Mutating an antibody Fv against a replication factor A related protein

The target, a replication factor A related protein from Methanobacteriaceae (possibly a single domain of it): MKPEHRMDTISKLEEGAETPVTGRVMKISSPRTFTTRKGREGKLANVIIADDTGELRAVFWTENIKLLKKFREGDVIRIKDVNIRGGFGGRKEAHLMPRSTVEVLDPLEHHHHHH

The starting Fv: VH: QVQLQQSGPELEKPGASVKISCKASGYTFTNSLMNWVKQSHGKSLEWIGLIDPGNGKTSYNQKFRGKATLTVDKSSSTAYMDLLSLTSEDSAVYFCARLDNLTLILIYWGSGTPVTVSS VL: DIELTQSPAIMSASPGEKVTMTCSASSSARFFHWYQQKSGTSPKRWIYDASNLFSGVPGRFSGSGSGNSYSLTISSVEAEDDATYYCQQLSKNSLTFGSGTKVEIK

The two are predicted to dock like this:
């Protein structure tokens, strides 16, 4: 049970992977609205998650914005089905897909195990 | 609170080199990319490049390759920029600026280091 | 590199007037931001992702746009808005600034 959540640490994520990611929600941005040249209206929001190995910026796209209501800063979440991409300055990012889901883990489940 | 303390003004001759420092406090130095920006008097801002303090990797604006060299000292939470082979075109104010991980804006800026190159 | 063209370079306004400045990108920007710089000071974070104001930025400021075209508007200028405003884009390998719009309050 407990060993499984440690297999997918942020520092071990590789560009190009489709994978779940897990971390504590550190910050959530206000959503941005945009219109593409194809005429689609879209939204995006950024969420910083962290584990013992690092921080990761997760990008929530139009179909994912509804998932933001499921969690708050301080929650530990697992996001299924993200694409790991390279970002500015060589920092990796997690991009959610339309099928991505978010599970809120018990935030206290991990609190006392790290001391 | 986040602070970026830059070294003081520099006056140099053409052909010399200068090393500018930027000491960070109030956050974990290795968590954010450190950027450097040039501002000539009355002119626009120019991005010079960045360094990842966690691993020392750099990325440069092509215009500044061979002109600027970025380094860090993790133990002192200090970023450095060396400017080489100075000319009058290098006279400017140079800023360090921390990139915000959430928004990717340059969220905190140093006070700037004036560099004057005169013959 | 994505080039950013700001317009106008300089504008004057009286207190209470509405001002609008523009920033055009040579190709679609991935991230787009605005900074305020008052004379003799460092630039300050002002607006992120085209339209989101940072805490402490007065509500009279707004930003809009996407793709290649962005604007910053001050609905009713005040004396403290006397500054230069810079747009900035960020992409995977590139961070560039516009040339600035200097707003002079009379």
């Amino acid at each position: 049970m407990k060993p499984e959540h440690r297999m997918d640490t942020i520092s071990k994520l590789e560009e190009g992977a489709e994978t779940p990611v897990t971390g504590r929600v550190m910050k959530i941005s206000s959503p941005r609205t945009f219109t593409t040249r194809k005429g689609r209206e879209g939204k995006l929001a950024n969420v910083i998650i962290a584990d013992d190995t690092g921080e990761l910026r997760a990008v929530f796209w139009t179909e994912n914005i509804k998932l933001l209501k499921k969690f708050r800063e301080g929650d530990v979440i697992r996001i299924k089905d993200v694409n790991i991409r390279g970002g500015f300055g060589g920092r990796k990012e997690a991009h959610l897909m339309p099928r991505s889901t978010v599970e809120v883990l018990d935030p206290l489940e991990h609190h006392h195990h790290h001391h | 609170q986040v602070q970026l303390q830059q070294s003081g003004p520099e006056l140099e001759k053409p052909g010399a080199s200068v090393k500018i420092s930027c000491k960070a406090s109030g956050y974990t130095f290795t968590n954010s990319l450190m950027n450097w920006v040039k501002q000539s008097h009355g002119k626009s801002l120019e991005w010079i490049g960045l360094i990842d303090p966690g691993n020392g990797k750099t990325s440069y604006n092509q215009k500044f390759r061979g002109k600027a060299t970025l380094t860090v000292d993790k133990s002192s939470s200090t970023a450095y920029m060396d400017l080489l082979s100075l000319t009058s075109e290098d006279s400017a104010v140079y800023f360090c600026a921390r990139l915000d991980n959430l928004t990717l804006i340059l969220i905190y800026w140093g006070s700037g280091t004036p560099v004057t190159v005169s013959s | 590199d994505i080039e950013l063209t700001q317009s106008p370079a300089i504008m004057s306004a009286s207190p209470g007037e509405k001002v609008t400045m523009t920033c055009s990108a040579s190709s679609s920007a991935r991230f787009f931001h605005w900074y305020q710089q008052k004379s003799g000071t460092s630039p300050k974070r002002w607006i992120y992702d085209a339209s989101n104001l940072f805490s402490g930025v007065p509500g009279r400021f707004s930003g809009s746009g996407s793709g290649n075209s962005y604007s910053l508007t001050i609905s009713s200028v005040e004396a403290e808005d006397d500054a230069t405003y810079y747009c900035q884009q960020l992409s995977k390998n590139s961070l560039t600034f516009g040339s600035g719009t200097k707003v002079e309050i009379k």

Heavy and light chain residues carry the prefixes H: and L:, target residues carry none, and numbering runs sequentially along each chain. All structures and binding effects were computed with a model, and none was measured.

The site lay mostly on strands. H:L33, H:L50, H:L99, L:L90, L:L95 and the framework residue H:W47 gathered around F88. R91 formed a salt bridge with H:D52 and backbone hydrogen bonds with H:T30 and H:N31. CDR-H3 reached K27 to S29, N46 to I48, E55 and R57, while the light chain met R32. Each mutant was compared with the parent sequence, meaning the best design up to that point.

The first mutant was L:K92R, in CDR-L3, where the lysine only grazed E15 and the stretch from G86 to G89. Swapped into the parent sequence, it was predicted to impair binding severely. The arginine formed a salt bridge with E15, hydrogen-bonded to the G86 backbone and lay against G86 and G87. These apparently favorable contacts did not explain the loss.

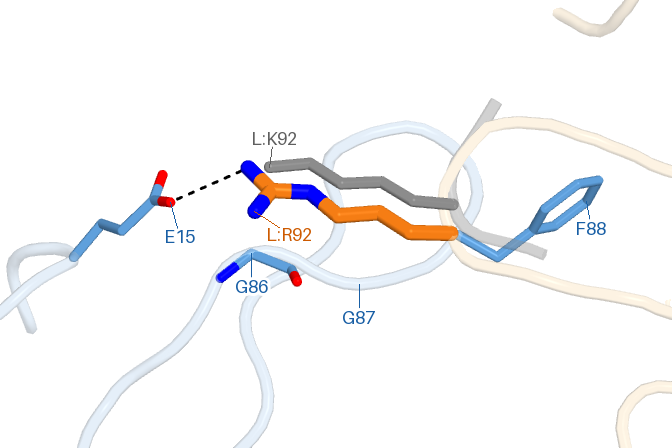
L:K92R near E15, G86, G87 and F88, with the old side chain in gray, the new one in orange and target residues in blue. In every panel, a dashed line is a polar contact in that particular model; the text follows the consensus of the predictions, so the two can differ.

L:F31Y/L:L90V changed a CDR-L1 phenylalanine that brushed R57 and a CDR-L3 leucine that rested on F88. Computed binding was tighter, and this mutant became the parent sequence. The tyrosine packed on R57 and hydrogen-bonded to it and to N46, while the valine kept the F88 contact. H:N101 and H:L102 also gained backbone hydrogen bonds to R57, and L:R30 reached W61. Better engagement of R57 may have helped, but the credit could not be divided between the mutations.

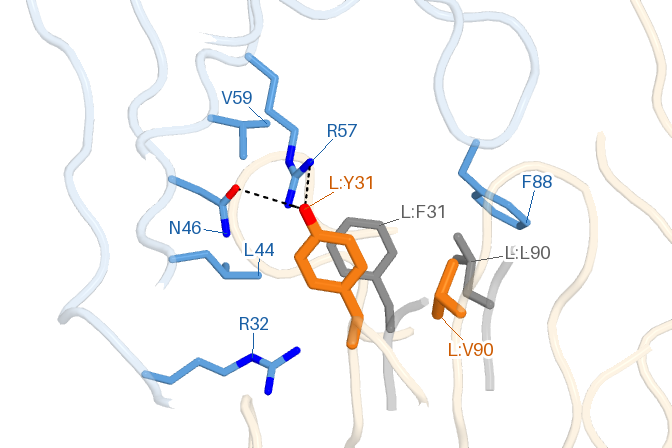
L:F31Y/L:L90V with R32, L44, N46, R57, V59 and F88.

In H:L102I/L:K92R, the lysine had been touching G86. The CDR-H3 leucine had lain across K27, I28, S29, N46, V47 and I48, with a backbone hydrogen bond to R57. Introducing the pair greatly decreased predicted affinity. The arginine again found E15 and G86, but the isoleucine lost V47, and both it and H:N101 lost their backbone bonds to R57. Branching next to the backbone may have suited this spot poorly, although the arginine, already costly alone, could have accounted for the result.

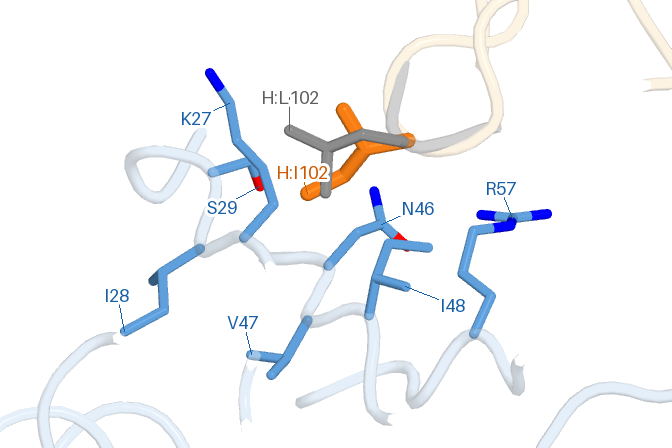
H:L102I with K27, I28, S29, N46, V47, I48 and R57.

L:S91V/L:L95S altered a CDR-L3 serine at the fringe of F88 and a leucine packed against its ring. Against the parent sequence, modelled binding was far weaker. The valine stayed peripheral, the new serine still touched F88, and H:L33 picked up G89. Serine offers an aromatic ring much less nonpolar surface than leucine does, a plausible cause, though the valine may have contributed.

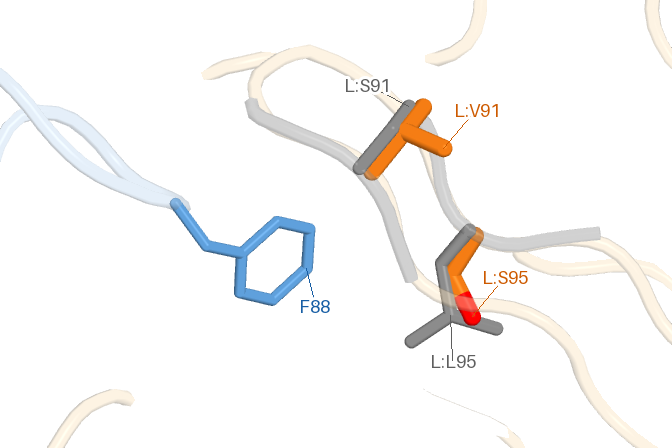
L:S91V/L:L95S beside F88.

Next came H:L104N/L:V90I, at a CDR-H3 leucine lying against R57 and the valine on F88. Placed in the parent sequence, these changes were predicted to impair binding. The asparagine hydrogen-bonded to R57, the isoleucine kept F88, and the framework residue L:S66 gained a hydrogen bond to T35. An exposed polar bond may have been poor compensation for packing along the arginine, or the isoleucine may have fitted less well.

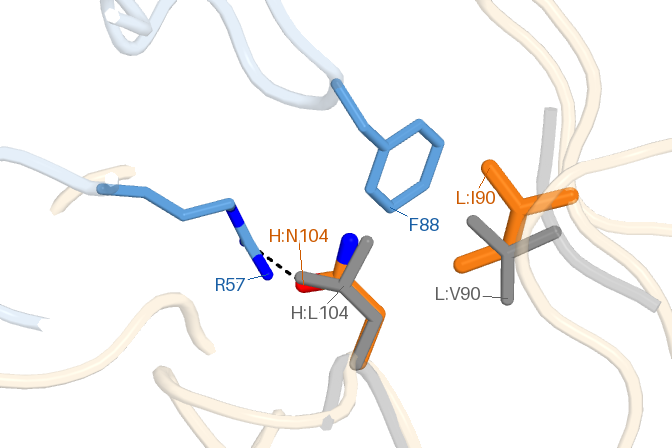
H:L104N/L:V90I with R57 and F88.

H:D100Y replaced a CDR-H3 aspartate in marginal contact with K27. The computation gave weaker binding. The tyrosine made no more of K27 than the aspartate had. L:Y70 gained a hydrogen bond to R32, but L:D49 lost a salt bridge to that residue and H:L102 lost its backbone bond to R57. Removing a negative charge near a lysine, and fitting a large ring into the loop, probably unsettled the surrounding contacts.

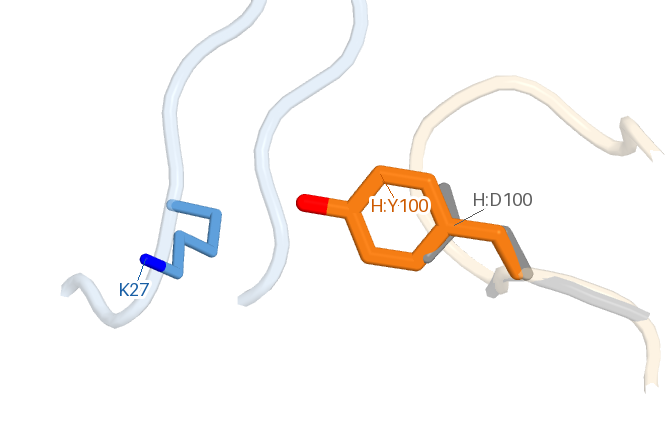
H:D100Y beside K27.

H:L33P/L:K92R involved the CDR-H1 leucine that touched both F88 and R91, along with the lysine on G86. Introducing them lowered predicted affinity. The arginine paired with E15 and touched G87. The proline kept R91 but lost F88, and the backbone bonds from H:T30 and H:N31 to R91 disappeared, despite new contacts from H:S59 to G89 and H:N101 to R91. Proline may have distorted CDR-H1, but its effect could not be separated from the arginine's.

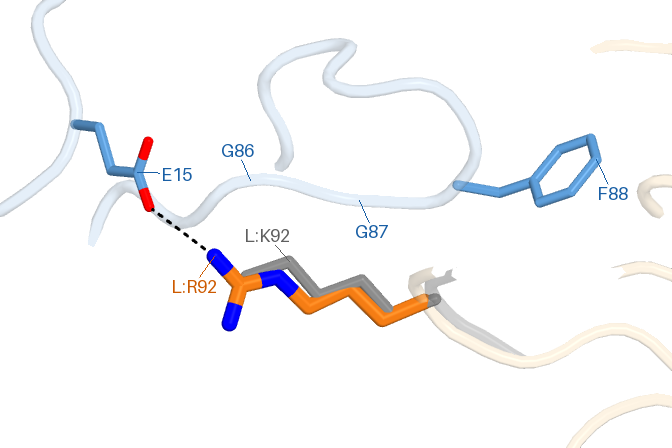
L:K92R with E15, G86, G87 and F88.

H:N101L changed the CDR-H3 asparagine that hydrogen-bonded to E55 and, through the backbone, to R57. Relative to the parent sequence, expected binding was weaker. The leucine kept the backbone bond and packed on I48, R57 and R91, but could not bond to E55. H:T30 lost its bond to R91, and H:L33 came away from F88 and R91. A polar side chain seemed better suited to this charged patch.

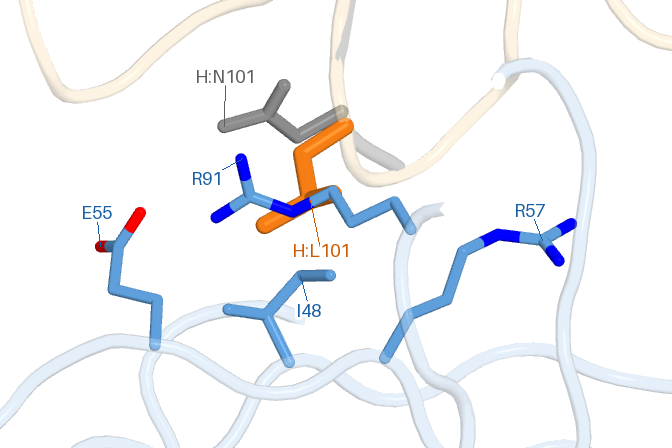
H:N101L among I48, E55, R57 and R91.

L:V90T/L:S91D changed the valine on F88 and the serine that skirted it. Swapped in, the pair boosted predicted binding and was carried forward in the parent sequence. Threonine, similar in shape to valine, still packed on F88, the aspartate remained at the edge, and L:K92 eased off G86. No new contact explained the gain. Added negative charge might have suited this arginine-rich site, but neither mutation was tested alone.

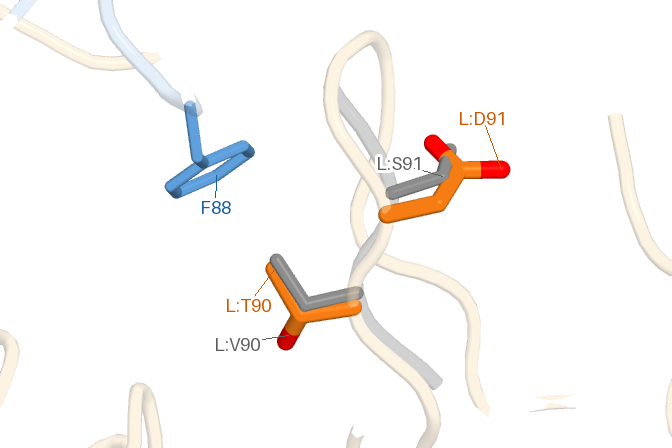
L:V90T/L:S91D beside F88.

L:D91W then replaced that aspartate, which had only brushed F88. Computed binding was much weaker. The tryptophan found no stable contact with the target, and the Fv shifted on the site. L:Y31 lost its packing on L44 and its bond to N46, and L:D49 lost its salt bridge with R32. Probably the position could not take so large a ring, and losing the charge may have added to the cost.

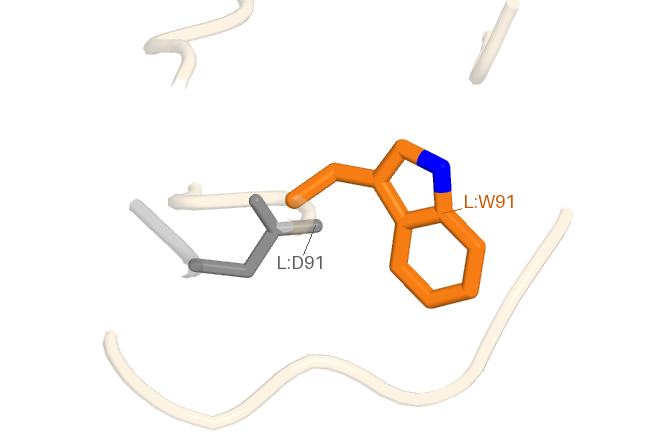
L:D91W, with no target residue near enough to be drawn.

L:Y31F reverted the tyrosine that packed on L44 and R57 and hydrogen-bonded to N46 and R57. Introducing it left predicted affinity essentially unchanged, and the parent sequence kept its tyrosine. The phenylalanine retained only the packing on R57. Elsewhere, H:L104 reached F88 and L:A29 gained a backbone bond to R32, while L:R30 drew near the like-charged R57 and CDR-H1 lost contacts with R91 and F88. The hydroxyl thus appeared dispensable in this background, a caution against crediting it with the earlier gain.

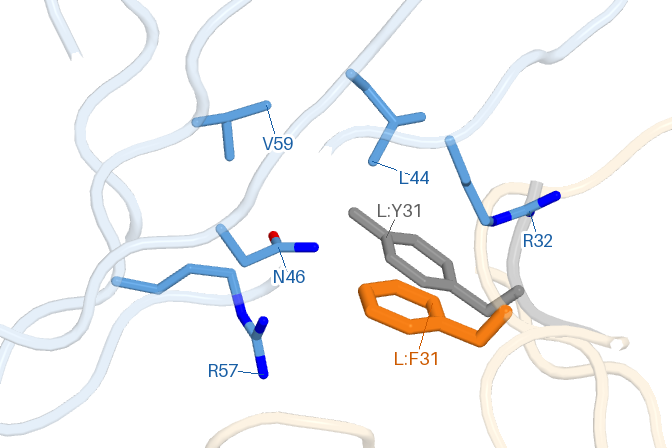
L:Y31F with R32, L44, N46, R57 and V59.

H:L102I/L:K92R was tried again in the updated parent sequence, where the leucine held the same broad patch and the lysine only skimmed G86 to G89. By comparison, predicted binding was far weaker. The isoleucine again lost V47 and the backbone bond to R57, and the arginine again paired with E15. H:N101 gained a bond to R91 and L:R30 a salt bridge with E93, while H:T30, H:L33 and L:Y31 lost contacts with R91, F88 and L44, respectively. The changes at L:90 and L:91 had not rescued the pair, and the isoleucine's share remained unknown.

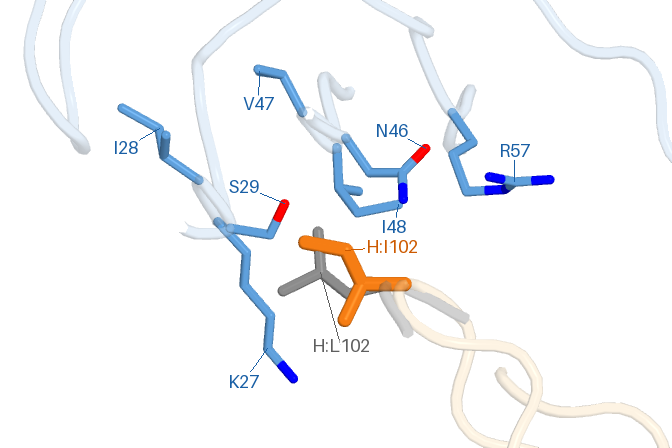
H:L102I alongside K27 to S29, N46 to I48 and R57.

H:N31W/H:L104Y put aromatic rings in place of the CDR-H1 asparagine, with its backbone bond to R91, and the leucine on R57. In the parent sequence, they were predicted to impair binding. The tryptophan kept that bond and added G54 and E55. The tyrosine packed on R57 and F88 and hydrogen-bonded to E93, while L:Y31 lost its bond to N46. The added contacts did not explain the decline, though the extra bulk may have strained the fit.

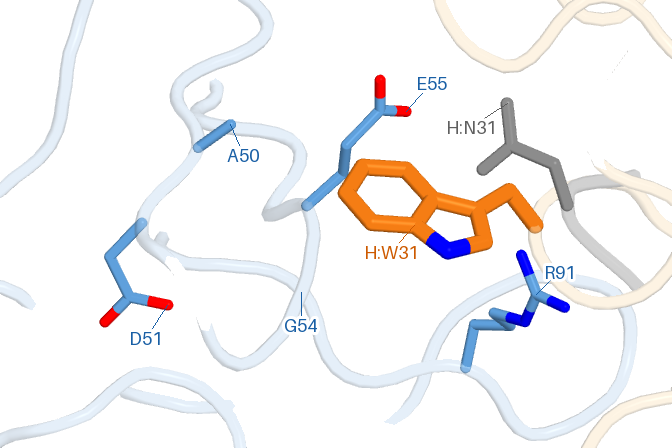
H:N31W near A50, D51, G54, E55 and R91.

L:S28W/L:T90D changed a CDR-L1 serine hydrogen-bonded to the T35 backbone and the threonine on F88. The computed result was much weaker binding. The tryptophan preserved the T35 bond and added F34 and T36, but the aspartate made no lasting target contact, and H:W47 also lost F88. A carboxylate in the hydrophobic cluster around F88 was the likelier culprit, although the tryptophan could not be cleared.

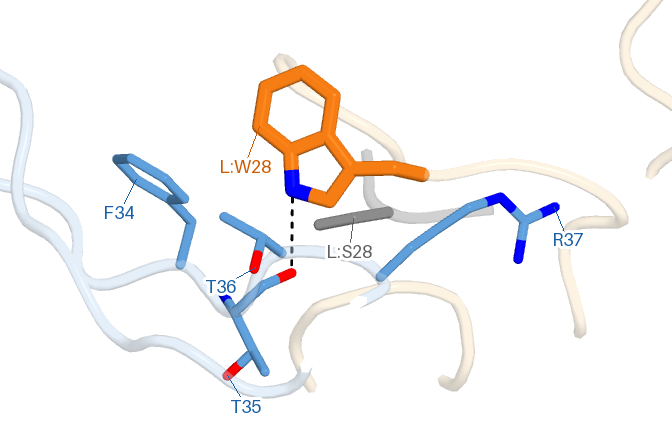
L:S28W with F34, T35, T36 and R37.

L:R30I replaced a CDR-L1 arginine that packed on L44 and W61 and made a backbone hydrogen bond to R32. Introducing it increased predicted affinity, and the mutant became the parent sequence. The isoleucine kept the backbone bond and L44 but gave up W61, while L:S66 bonded to T35 and L:K92 settled on G86. A compact nonpolar side chain probably suited L44 and removed repulsion from R32 and R57.

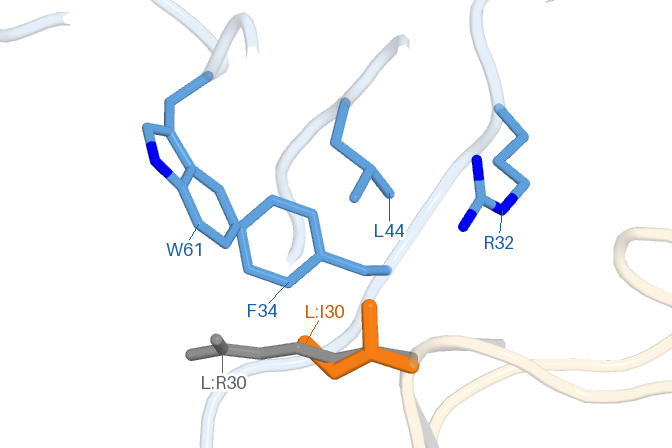
L:R30I with R32, F34, L44 and W61.

L:F32L/L:N52D changed residues in CDR-L1 and CDR-L2, neither in sustained contact with the target. Against the parent sequence, modelled binding was weaker. The replacements made no stable contact either. L:S28 gained R37, but L:I30 and L:Y31 both lost L44, and H:D100 lost a salt bridge with K27. The effect was presumably indirect, perhaps because the phenylalanine had supported its neighbors, though either mutation could have been responsible.

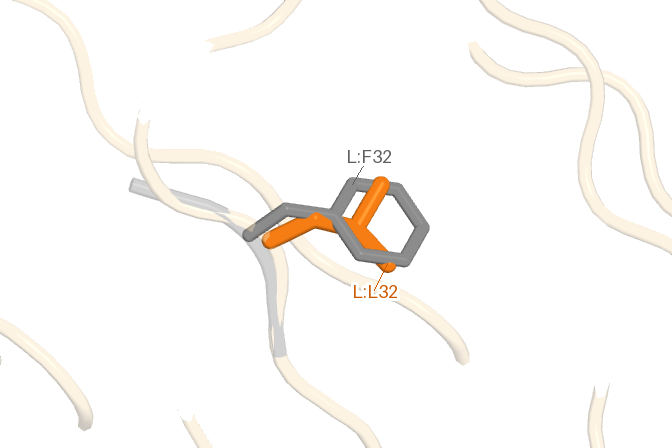
L:F32L, with no target residue within drawing range.

The best design overall was the starting Fv with L:R30I/L:F31Y/L:L90T/L:S91D and an unchanged heavy chain. It was predicted to bind far better than the start, with a confidently modelled interface.

Its sequence: VH: QVQLQQSGPELEKPGASVKISCKASGYTFTNSLMNWVKQSHGKSLEWIGLIDPGNGKTSYNQKFRGKATLTVDKSSSTAYMDLLSLTSEDSAVYFCARLDNLTLILIYWGSGTPVTVSS VL: DIELTQSPAIMSASPGEKVTMTCSASSSAIYFHWYQQKSGTSPKRWIYDASNLFSGVPGRFSGSGSGNSYSLTISSVEAEDDATYYCQQTDKNSLTFGSGTKVEIK

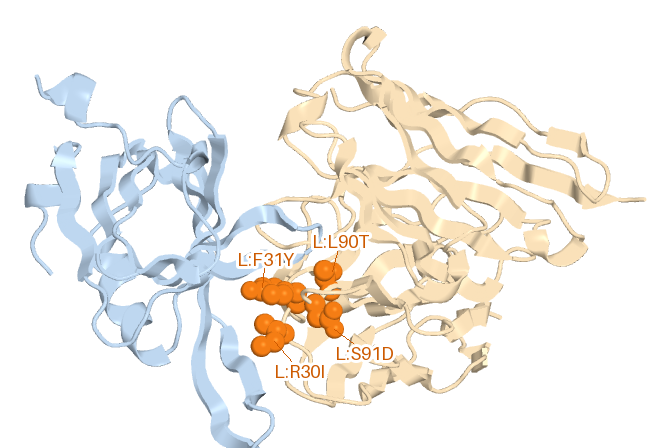
The whole final complex, with the target in pale blue, the Fv in pale orange and the side chains that differ from the start as orange spheres.

Taken together, the predictions favored a largely hydrophobic enclosure for F88, built from H:L33, H:W47, H:L50, H:L99 and L:L95, with a small uncharged residue such as threonine at L:90. They favored keeping leucine at H:102 across the strands and at H:104 against R57, although these were only changed in pairs. The charged surface was best met by asparagine at H:101 for E55 and aspartate at H:100 for K27, with the unmutated H:D52 and L:D49 pairing with R91 and R32. In CDR-L1, the preference was for isoleucine over arginine at L:30 and was about equal for tyrosine and phenylalanine at L:31, while L:91 did well with a small polar or acidic residue.

The predictions disfavored arginine at L:92, despite its salt bridge, and bulky aromatics at L:91 or H:100. With less certainty, they argued against aspartate at L:90, serine at L:95, proline at H:33 and changes to the residues supporting the light chain loops. Extra contacts alone were a poor guide, and the favored designs kept the existing hold on F88, R57 and R91 while making the light chain less positive.